# Mutating a minibinder against an Mrr domain protein

The target is the restriction endonuclease type IV Mrr domain-containing protein from Adhaeribacter arboris.

Target sequence: MGFYEIVPSDIDEFTNIKSIEVEDEEWQEYMSKISESDVKGKLCEILKEIPSKDWGGESNDLFATQIHQSGRRTTAAFVLKGPSKFGEMKLTHLDKNADQIFRLAQSPAKLLIVQHSHNIGEAVGATLRAFAVSPHNPRHYCLIDGRDTYKILKAYDKL

Starting binder sequence: EIDEELKEFLKFIKRIFIENGISVSAFREVSYAIFNSDKDSGISEEEFEEYIEYLRQKYYEEKNQ

Here is the predicted structure of the unmutated complex.
Amino acid sequence: MGFYEIVPSDIDEFTNIKSIEVEDEEWQEYMSKISESDVKGKLCEILKEIPSKDWGGESNDLFATQIHQSGRRTTAAFVLKGPSKFGEMKLTHLDKNADQIFRLAQSPAKLLIVQHSHNIGEAVGATLRAFAVSPHNPRHYCLIDGRDTYKILKAYDKL
Amino acid sequence: EIDEELKEFLKFIKRIFIENGISVSAFREVSYAIFNSDKDSGISEEEFEEYIEYLRQKYYEEKNQ
Repeated sequence: MGFYEIVPSDIDEFTNIKSIEVEDEEWQEYMSKISESDVKGKLCEILKEIPSKDWGGESNDLFATQIHQSGRRTTAAFVLKGPSKFGEMKLTHLDKNADQIFRLAQSPAKLLIVQHSHNIGEAVGATLRAFAVSPHNPRHYCLIDGRDTYKILKAYDKL
Repeated sequence: EIDEELKEFLKFIKRIFIENGISVSAFREVSYAIFNSDKDSGISEEEFEEYIEYLRQKYYEEKNQ
């Protein structure tokens, strides 16, 4: 029973997005213009984490220890993907997204999170699920796509 | 025919999945999701299925070693 997907609102620090509805034009307009480092900084403010250079060797990673699920403190490791090209996050031989997920899976965190400023492709989700439900180290995982990212920023006054 | 770069990518994923004890069904699921996301590559579904079936057989052989 130690594995399953959670949605962003299952994270206590993001619970207010339940009341947010947003049209595609709204989140796509905003998210296409904000940088990866700005998204990371705003998320760190919401999560009350100090933005560090990285924990996995890249500046877009985040390890959160002040995060809660159902009132219980937990640990989460994030891969944070901004739009170097605004569009769906995929797994291809032409990018490093697979490598980033593999490094994320090596984290000791109890929750694995992929965040992206646009849609997250099926292969990304399937890969993350494959590691999260592995009998060697079963864990929860969460996908935070561009719409969810925007909702978080809006619900917590970071637009 | 399947692009050699895609073949190498799938073999790389297979190796990592085997090393992490991930099921062959999860490997198949991810492989098809990759194929479906890049259908503009010109690879036929039949050629892809043949290659994935080959990799599935290798998955069992290597996992049992």

Every structure and every verdict on binding here comes from prediction, not measurement.

## Helix 2 and the target's Glu122

Trial 1 makes Tyr32Arg in the binder's helix 2 and Lys63Met in helix 3, where neither original residue has a steady contact with the target. Predicted binding is essentially unchanged, and the starting design remains the incumbent. The new side chains do not engage the target either, which probably explains the indifference.

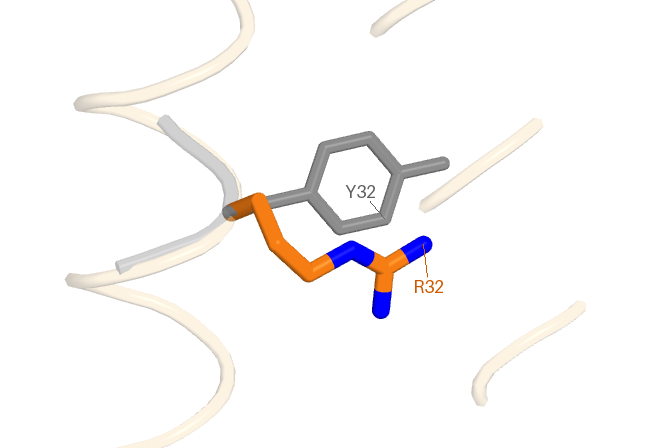
Tyr32Arg, with the old side chain gray and the new one orange; target residues, blue in the close-ups, are too distant to be drawn here. Each close-up shows one of several predicted models, with close polar atoms joined by dashes; the description keeps to bonds found in a majority of the models.

Trial 2 pairs Asn36Arg with Ser37Asp in helix 2. Asn36 has no lasting partner, while Ser37 makes a backbone hydrogen bond to target Lys90. Predicted binding is improved, and both mutations are carried forward.

Arg36 forms a salt bridge with target Glu122. Asp37 keeps the backbone bond, lies against the target's Gly121 and Glu122, and hydrogen-bonds to the backbone of its Glu122 and Ala123. A carboxylate is a good acceptor for backbone amides, which may outweigh repulsion from the target's nearby Glu88 and Glu122. Elsewhere, binder Ile13, Asn20 and Asp38 gain contacts, while binder Glu5 and Phe9 leave target His93. The credit belongs to the pair.

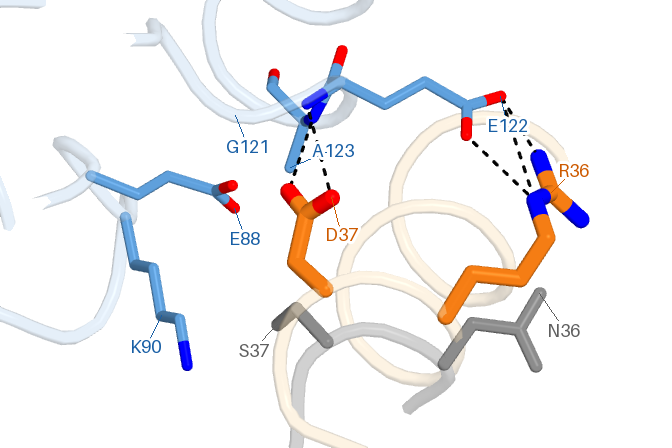
Ser37Asp and Asn36Arg beside target Glu88, Lys90, Gly121, Glu122 and Ala123.

## Helix 1 and the target's Phe102

Trial 3 combines Ile13Arg and Asp38Glu. Ile13, in helix 1, rests on target Phe102, and Asp38, in helix 2, hydrogen-bonds to target Thr92. The pair is predicted to be very damaging. Glu38 preserves its bond, but Arg13 trades the ring for a hydrogen bond to the backbone of target Ala98. Binder Phe12 also leaves that ring, and binder Asn20 loses its bond to target Gln106. The likely cost is a charge placed in a hydrophobic patch.

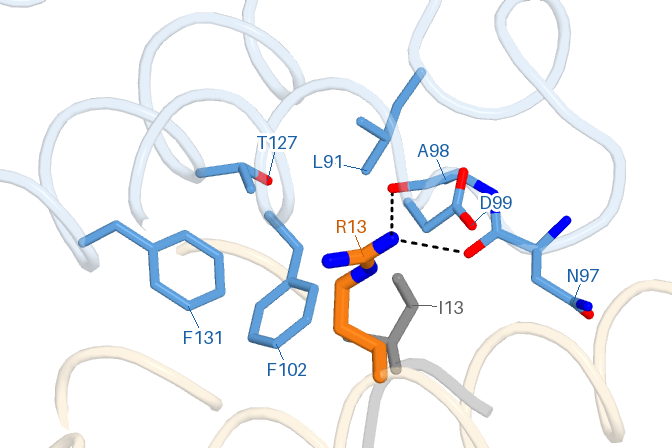
Ile13Arg among target residues including Leu91, Ala98, Phe102 and Phe131.

Trial 4 makes Ile13Trp and Asn20Gly in helix 1. Ile13 contacts target Phe102, while Asn20 bonds to target Gln106 and leans on target Phe131. Predicted binding is sharply reduced. The binder cannot be placed reliably, so there are no new contacts to read. Tryptophan may be too bulky here, and glycine both removes a side chain and tends to destabilize helices.

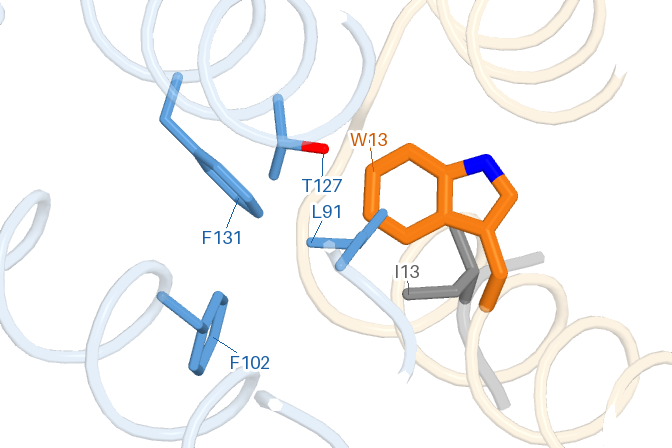
Ile13Trp with target Leu91, Phe102, Thr127 and Phe131.

## Around the target's Ala123 to Val133

Trial 5 introduces Ala26Gln in helix 2 along with Lys63Met. Ala26 only grazes target Ala130, and Lys63 has no steady partner. The combination is predicted to be advantageous and becomes the incumbent. The longer Gln26 settles against target Ala130, while Met63 stays out of the interface. Glutamine is thus the likelier contributor, although it is not tested alone.

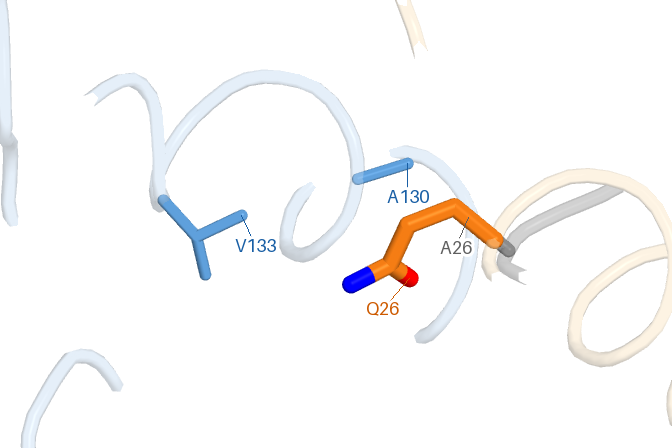
Ala26Gln next to target Ala130 and Val133.

In trial 6, helix 2 receives Ala33Tyr and Ile34Val. Ala33 sits against target Glu122 and Ala123, and Ile34 against target Leu91 and Thr92. Predicted binding falls far below the incumbent's. Tyr33 extends to target Ala126, but the shorter Val34 scarcely reaches its partners, and the binder loses the Arg36 salt bridge and the Asp38 hydrogen bond. A ring in an alanine's space may wedge the helix away while valine leaves a gap.

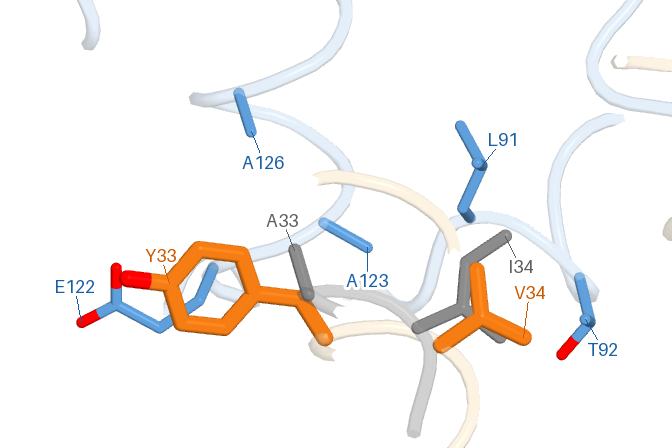
Ala33Tyr and Ile34Val with target Leu91, Thr92, Glu122, Ala123 and Ala126.

Trial 7 tests Phe17Ile in helix 1 and Glu29Gln in helix 2. Phe17 lies on target Ala130 and Phe131, whereas Glu29 just brushes target Arg129. Together they are predicted to be severely damaging, and no trustworthy arrangement of the complex emerges. Losing the aromatic ring is the more plausible cause, given how little the glutamate touches.

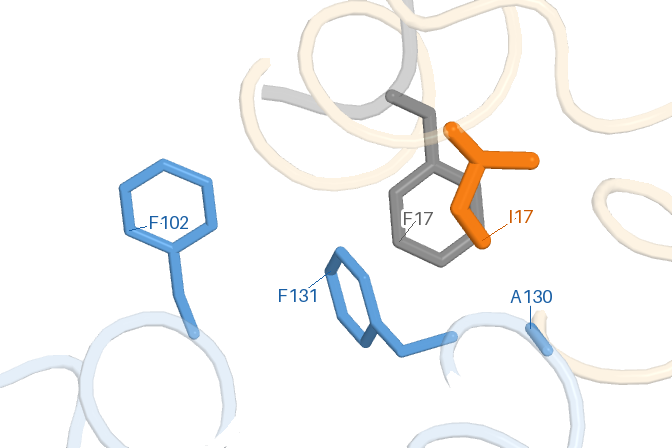
Phe17Ile near target Phe102, Ala130 and Phe131.

## The binder's N-terminal region and the end of helix 2

Trial 8 makes Glu1Ile at the binder's N-terminus and Lys7Met in helix 1, replacing residues with no steady target contact. Predicted binding is reduced. Neither newcomer engages the target, and although binder Ile34 slips off target Thr92, the contacts do not really explain the result.

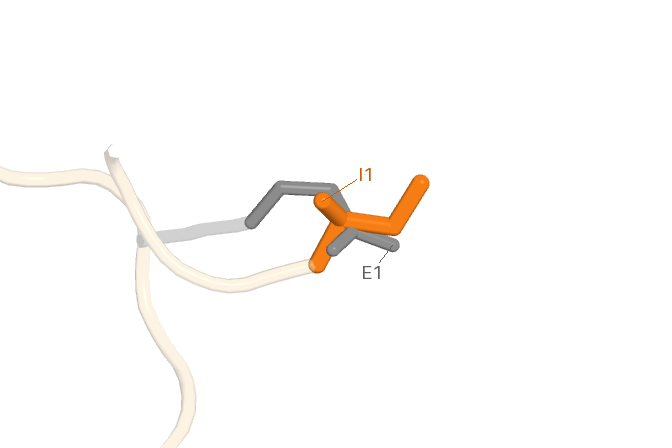
Glu1Ile, with no target residue near enough to be drawn.

Trial 9 brings in Arg36Tyr and Asp37Tyr. In the incumbent, Arg36 pairs with target Glu122, and Asp37 holds the backbone of target Glu122 and Ala123. The result is a large reduction in predicted binding. Tyr36 finds no stable partner, and Tyr37 merely leans on target Glu122. New contacts from binder Gln26 and Asp38 apparently cannot replace the lost salt bridge and hydrogen bonds.

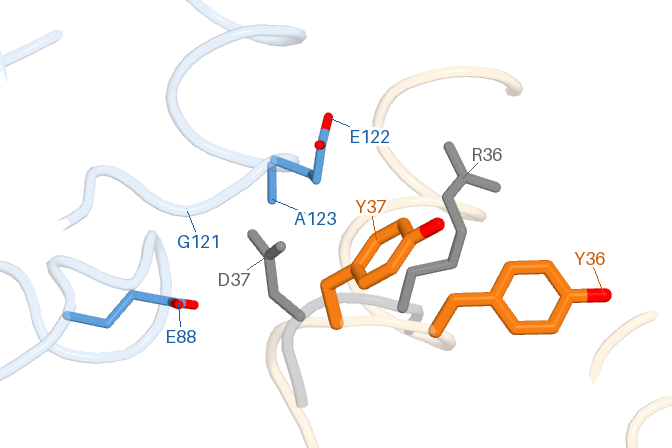
Asp37Tyr and Arg36Tyr beside target Glu88, Gly121, Glu122 and Ala123.

Trial 10 couples Phe9Trp with Arg36Lys. Phe9, in helix 1, nestles among the target's Leu91, Thr92, Asn97 and Ala98, and Arg36 bridges to its Glu122. These mutations are predicted to be damaging. Lys36 retains the bridge. Trp9 exchanges target Asn97 for Asp95 and bonds to the backbone of target Thr92, while binder Ile13 loses target Phe102. The larger ring may displace helix 1, though lysine could share the blame.

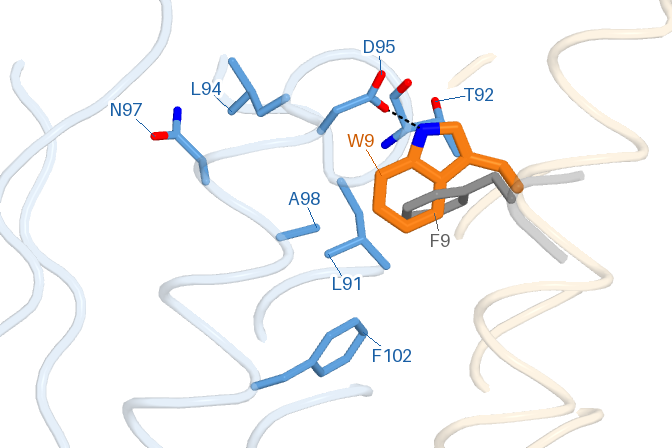
Phe9Trp among target residues including Leu91, Thr92, Asp95, Asn97 and Ala98.

## The target's Phe102 and Phe131

Trial 11 makes Ile13Leu and Phe17Leu, where Ile13 touches target Phe102 and Phe17 touches target Ala130 and Phe131. Predicted binding is greatly reduced. Leu13 hardly reaches its partner, Leu17 keeps only target Phe131, and the binder's Ile34 packing and Asp38 hydrogen bond at target Thr92 are lost. This patch seems to need particular shapes as well as hydrophobicity.

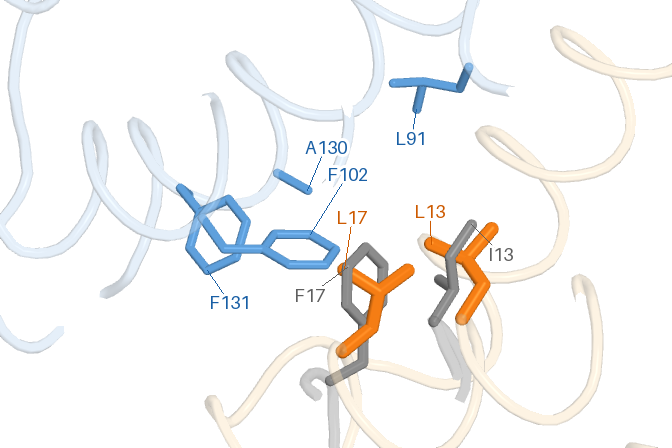
Phe17Leu and Ile13Leu with target Leu91, Phe102, Ala130 and Phe131.

Trial 12 applies Ile13Asp and Asp37Pro, changing one residue that rests on target Phe102 and another that bonds to target Lys90, Glu122 and Ala123. This is predicted to be highly damaging, and the modelled placement is too uncertain to give contacts. Either mutation could be responsible: aspartate brings charge to a nonpolar surface, while proline lacks the carboxylate and can distort a helix.

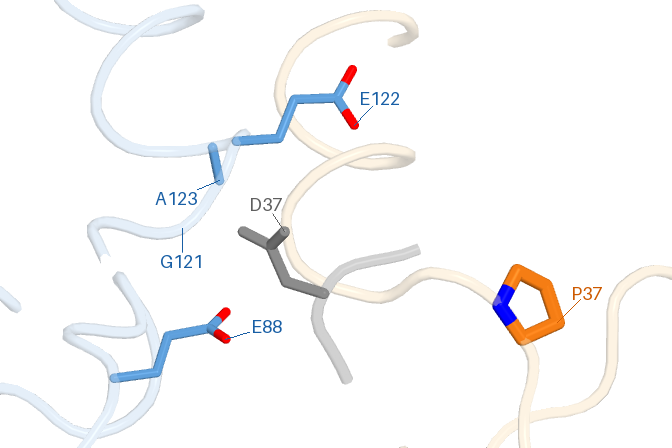
Asp37Pro, laid onto the earlier design's pose, with target Glu88, Gly121, Glu122 and Ala123.

Trial 13 tries Phe17Tyr and Asn20Leu. Both original residues touch target Phe131, with Phe17 also on target Ala130 and Asn20 bonded to target Gln106. Predicted binding drops steeply. Tyr17 gains a hydrogen bond to target Thr127 but leaves Phe131, while Leu20 contacts target Ala105 and Phe131 and gives up the polar bond. The new interactions appear to be poor substitutes for ring packing and the asparagine's hydrogen bond.

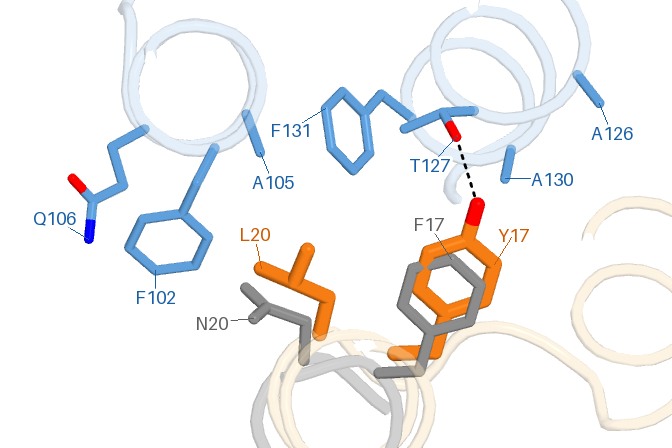
Phe17Tyr and Asn20Leu among target residues including Ala105, Gln106, Thr127, Ala130 and Phe131.

Trial 14 joins Asn20Tyr to Arg36His. Asn20 contacts target Gln106 and Phe131, and Arg36 pairs with target Glu122. Against the incumbent, predicted binding is much reduced. Tyr20 keeps both partners, and His36 makes a hydrogen bond in place of the salt bridge. Histidine is mostly neutral, so lost charge attraction may matter, as may tyrosine's bulk, but the contacts hardly account for so large a fall.

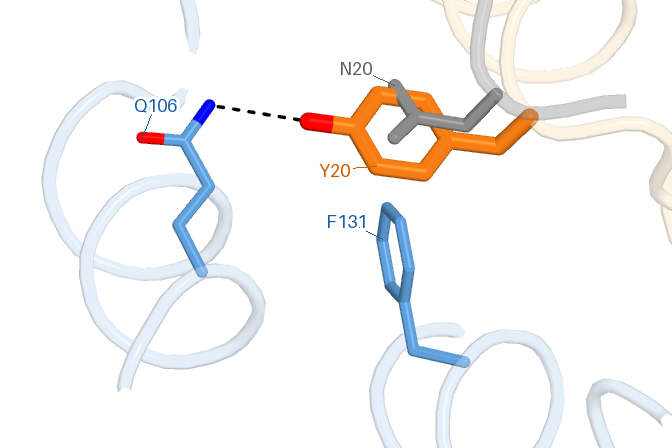
Asn20Tyr beside target Gln106 and Phe131.

## Around the target's Lys90 to His93

Trial 15 makes Glu29Lys and Asp38Glu. Glu29 skims target Arg129, while Asp38 touches and hydrogen-bonds to target Thr92. The pair is predicted to be tolerated, with no clear gain, so the incumbent stays. Lys29 has no steady partner and Glu38 does the aspartate's job, although binder Ile34 loses target Thr92. This tolerance points to Ile13Arg as the main problem in trial 3.

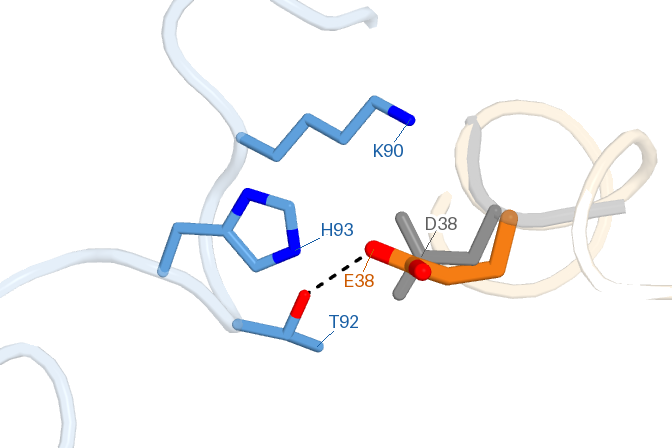
Asp38Glu with target Lys90, Thr92 and His93.

Trial 16 combines Phe9Tyr and Asp37Gly. Phe9 contacts target Leu91, Thr92, Asn97 and Ala98, and Asp37 grips the target backbone at Glu122 and Ala123. Predicted binding is heavily reduced. Tyr9 swaps target Asn97 for His93, and Gly37 retains only the backbone bond to target Lys90. Binder Ile13, Ile34 and Asp38 also lose contacts. Removing the carboxylate probably loosens helix 2, but the added hydroxyl may contribute too.

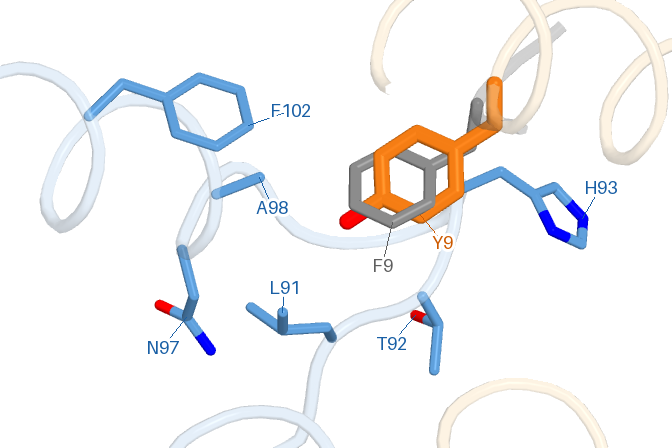
Phe9Tyr with target Leu91, Thr92, His93, Asn97, Ala98 and Phe102.

Trial 17 makes Arg36Lys and Asp37Gln, replacing the residues that hold target Glu122 by its side chain and its backbone, respectively. The change is predicted to be damaging. Gln37 turns to target Lys90 and Leu91, bonding to the latter's backbone, and Lys36 has no steady contact. Binder Glu5 and Phe9 return to target His93, while binder Ile13, Ile34 and Asp38 lose contacts. Since lysine forms the bridge in trial 10, Asp37 may help position its neighbor.

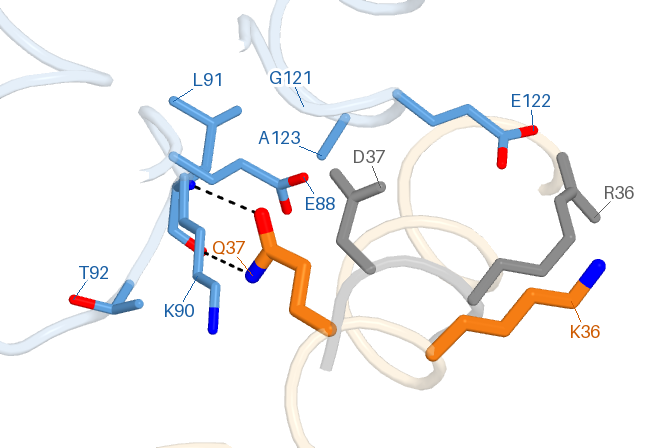
Asp37Gln and Arg36Lys among target residues including Lys90, Leu91, Glu122 and Ala123.

## The interface as a whole

The best design is the incumbent from trial 5. It carries Ala26Gln, Asn36Arg, Ser37Asp and Lys63Met, and its predicted binding is improved over the start.

Final binder sequence: EIDEELKEFLKFIKRIFIENGISVSQFREVSYAIFRDDKDSGISEEEFEEYIEYLRQKYYEEMNQ

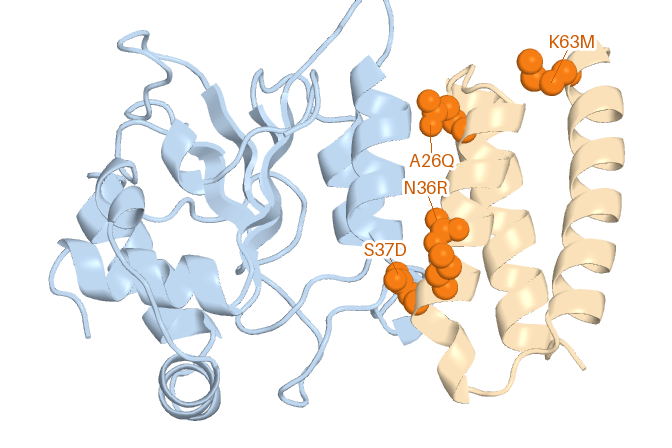
The final complex, with the target pale blue, the binder pale orange and side chains that differ from the start as orange spheres.

Because the mutations come in pairs, preferences at single positions are inferences. On helix 1, the predictions favor a closely fitted hydrophobic face: Phe9 against target Leu91 and Ala98; Phe12, Ile13 and Ile16 around target Phe102; and Phe17, with the loop's Ile22, on target Ala130 and Phe131. Binder Asn20 supplies a compact polar partner for target Gln106.

On helix 2, they favor glutamine at 26 reaching target Ala130, a small residue at 33, and isoleucine at 34 against target Leu91. Beyond these, the preference turns polar: Arg36 for the charge of target Glu122, Asp37 for the adjoining backbone, and either aspartate or glutamate at 38 for target Thr92.

Binder positions 29, 32 and 63 appear permissive, though the paired hydrophobic replacements at 1 and 7 show that residues outside the interface can still matter. The predictions argue against charge at 13, reshaping the side chains at 9, 13, 17 or 20, bulk at 33, and giving up the arginine and aspartate at 36 and 37.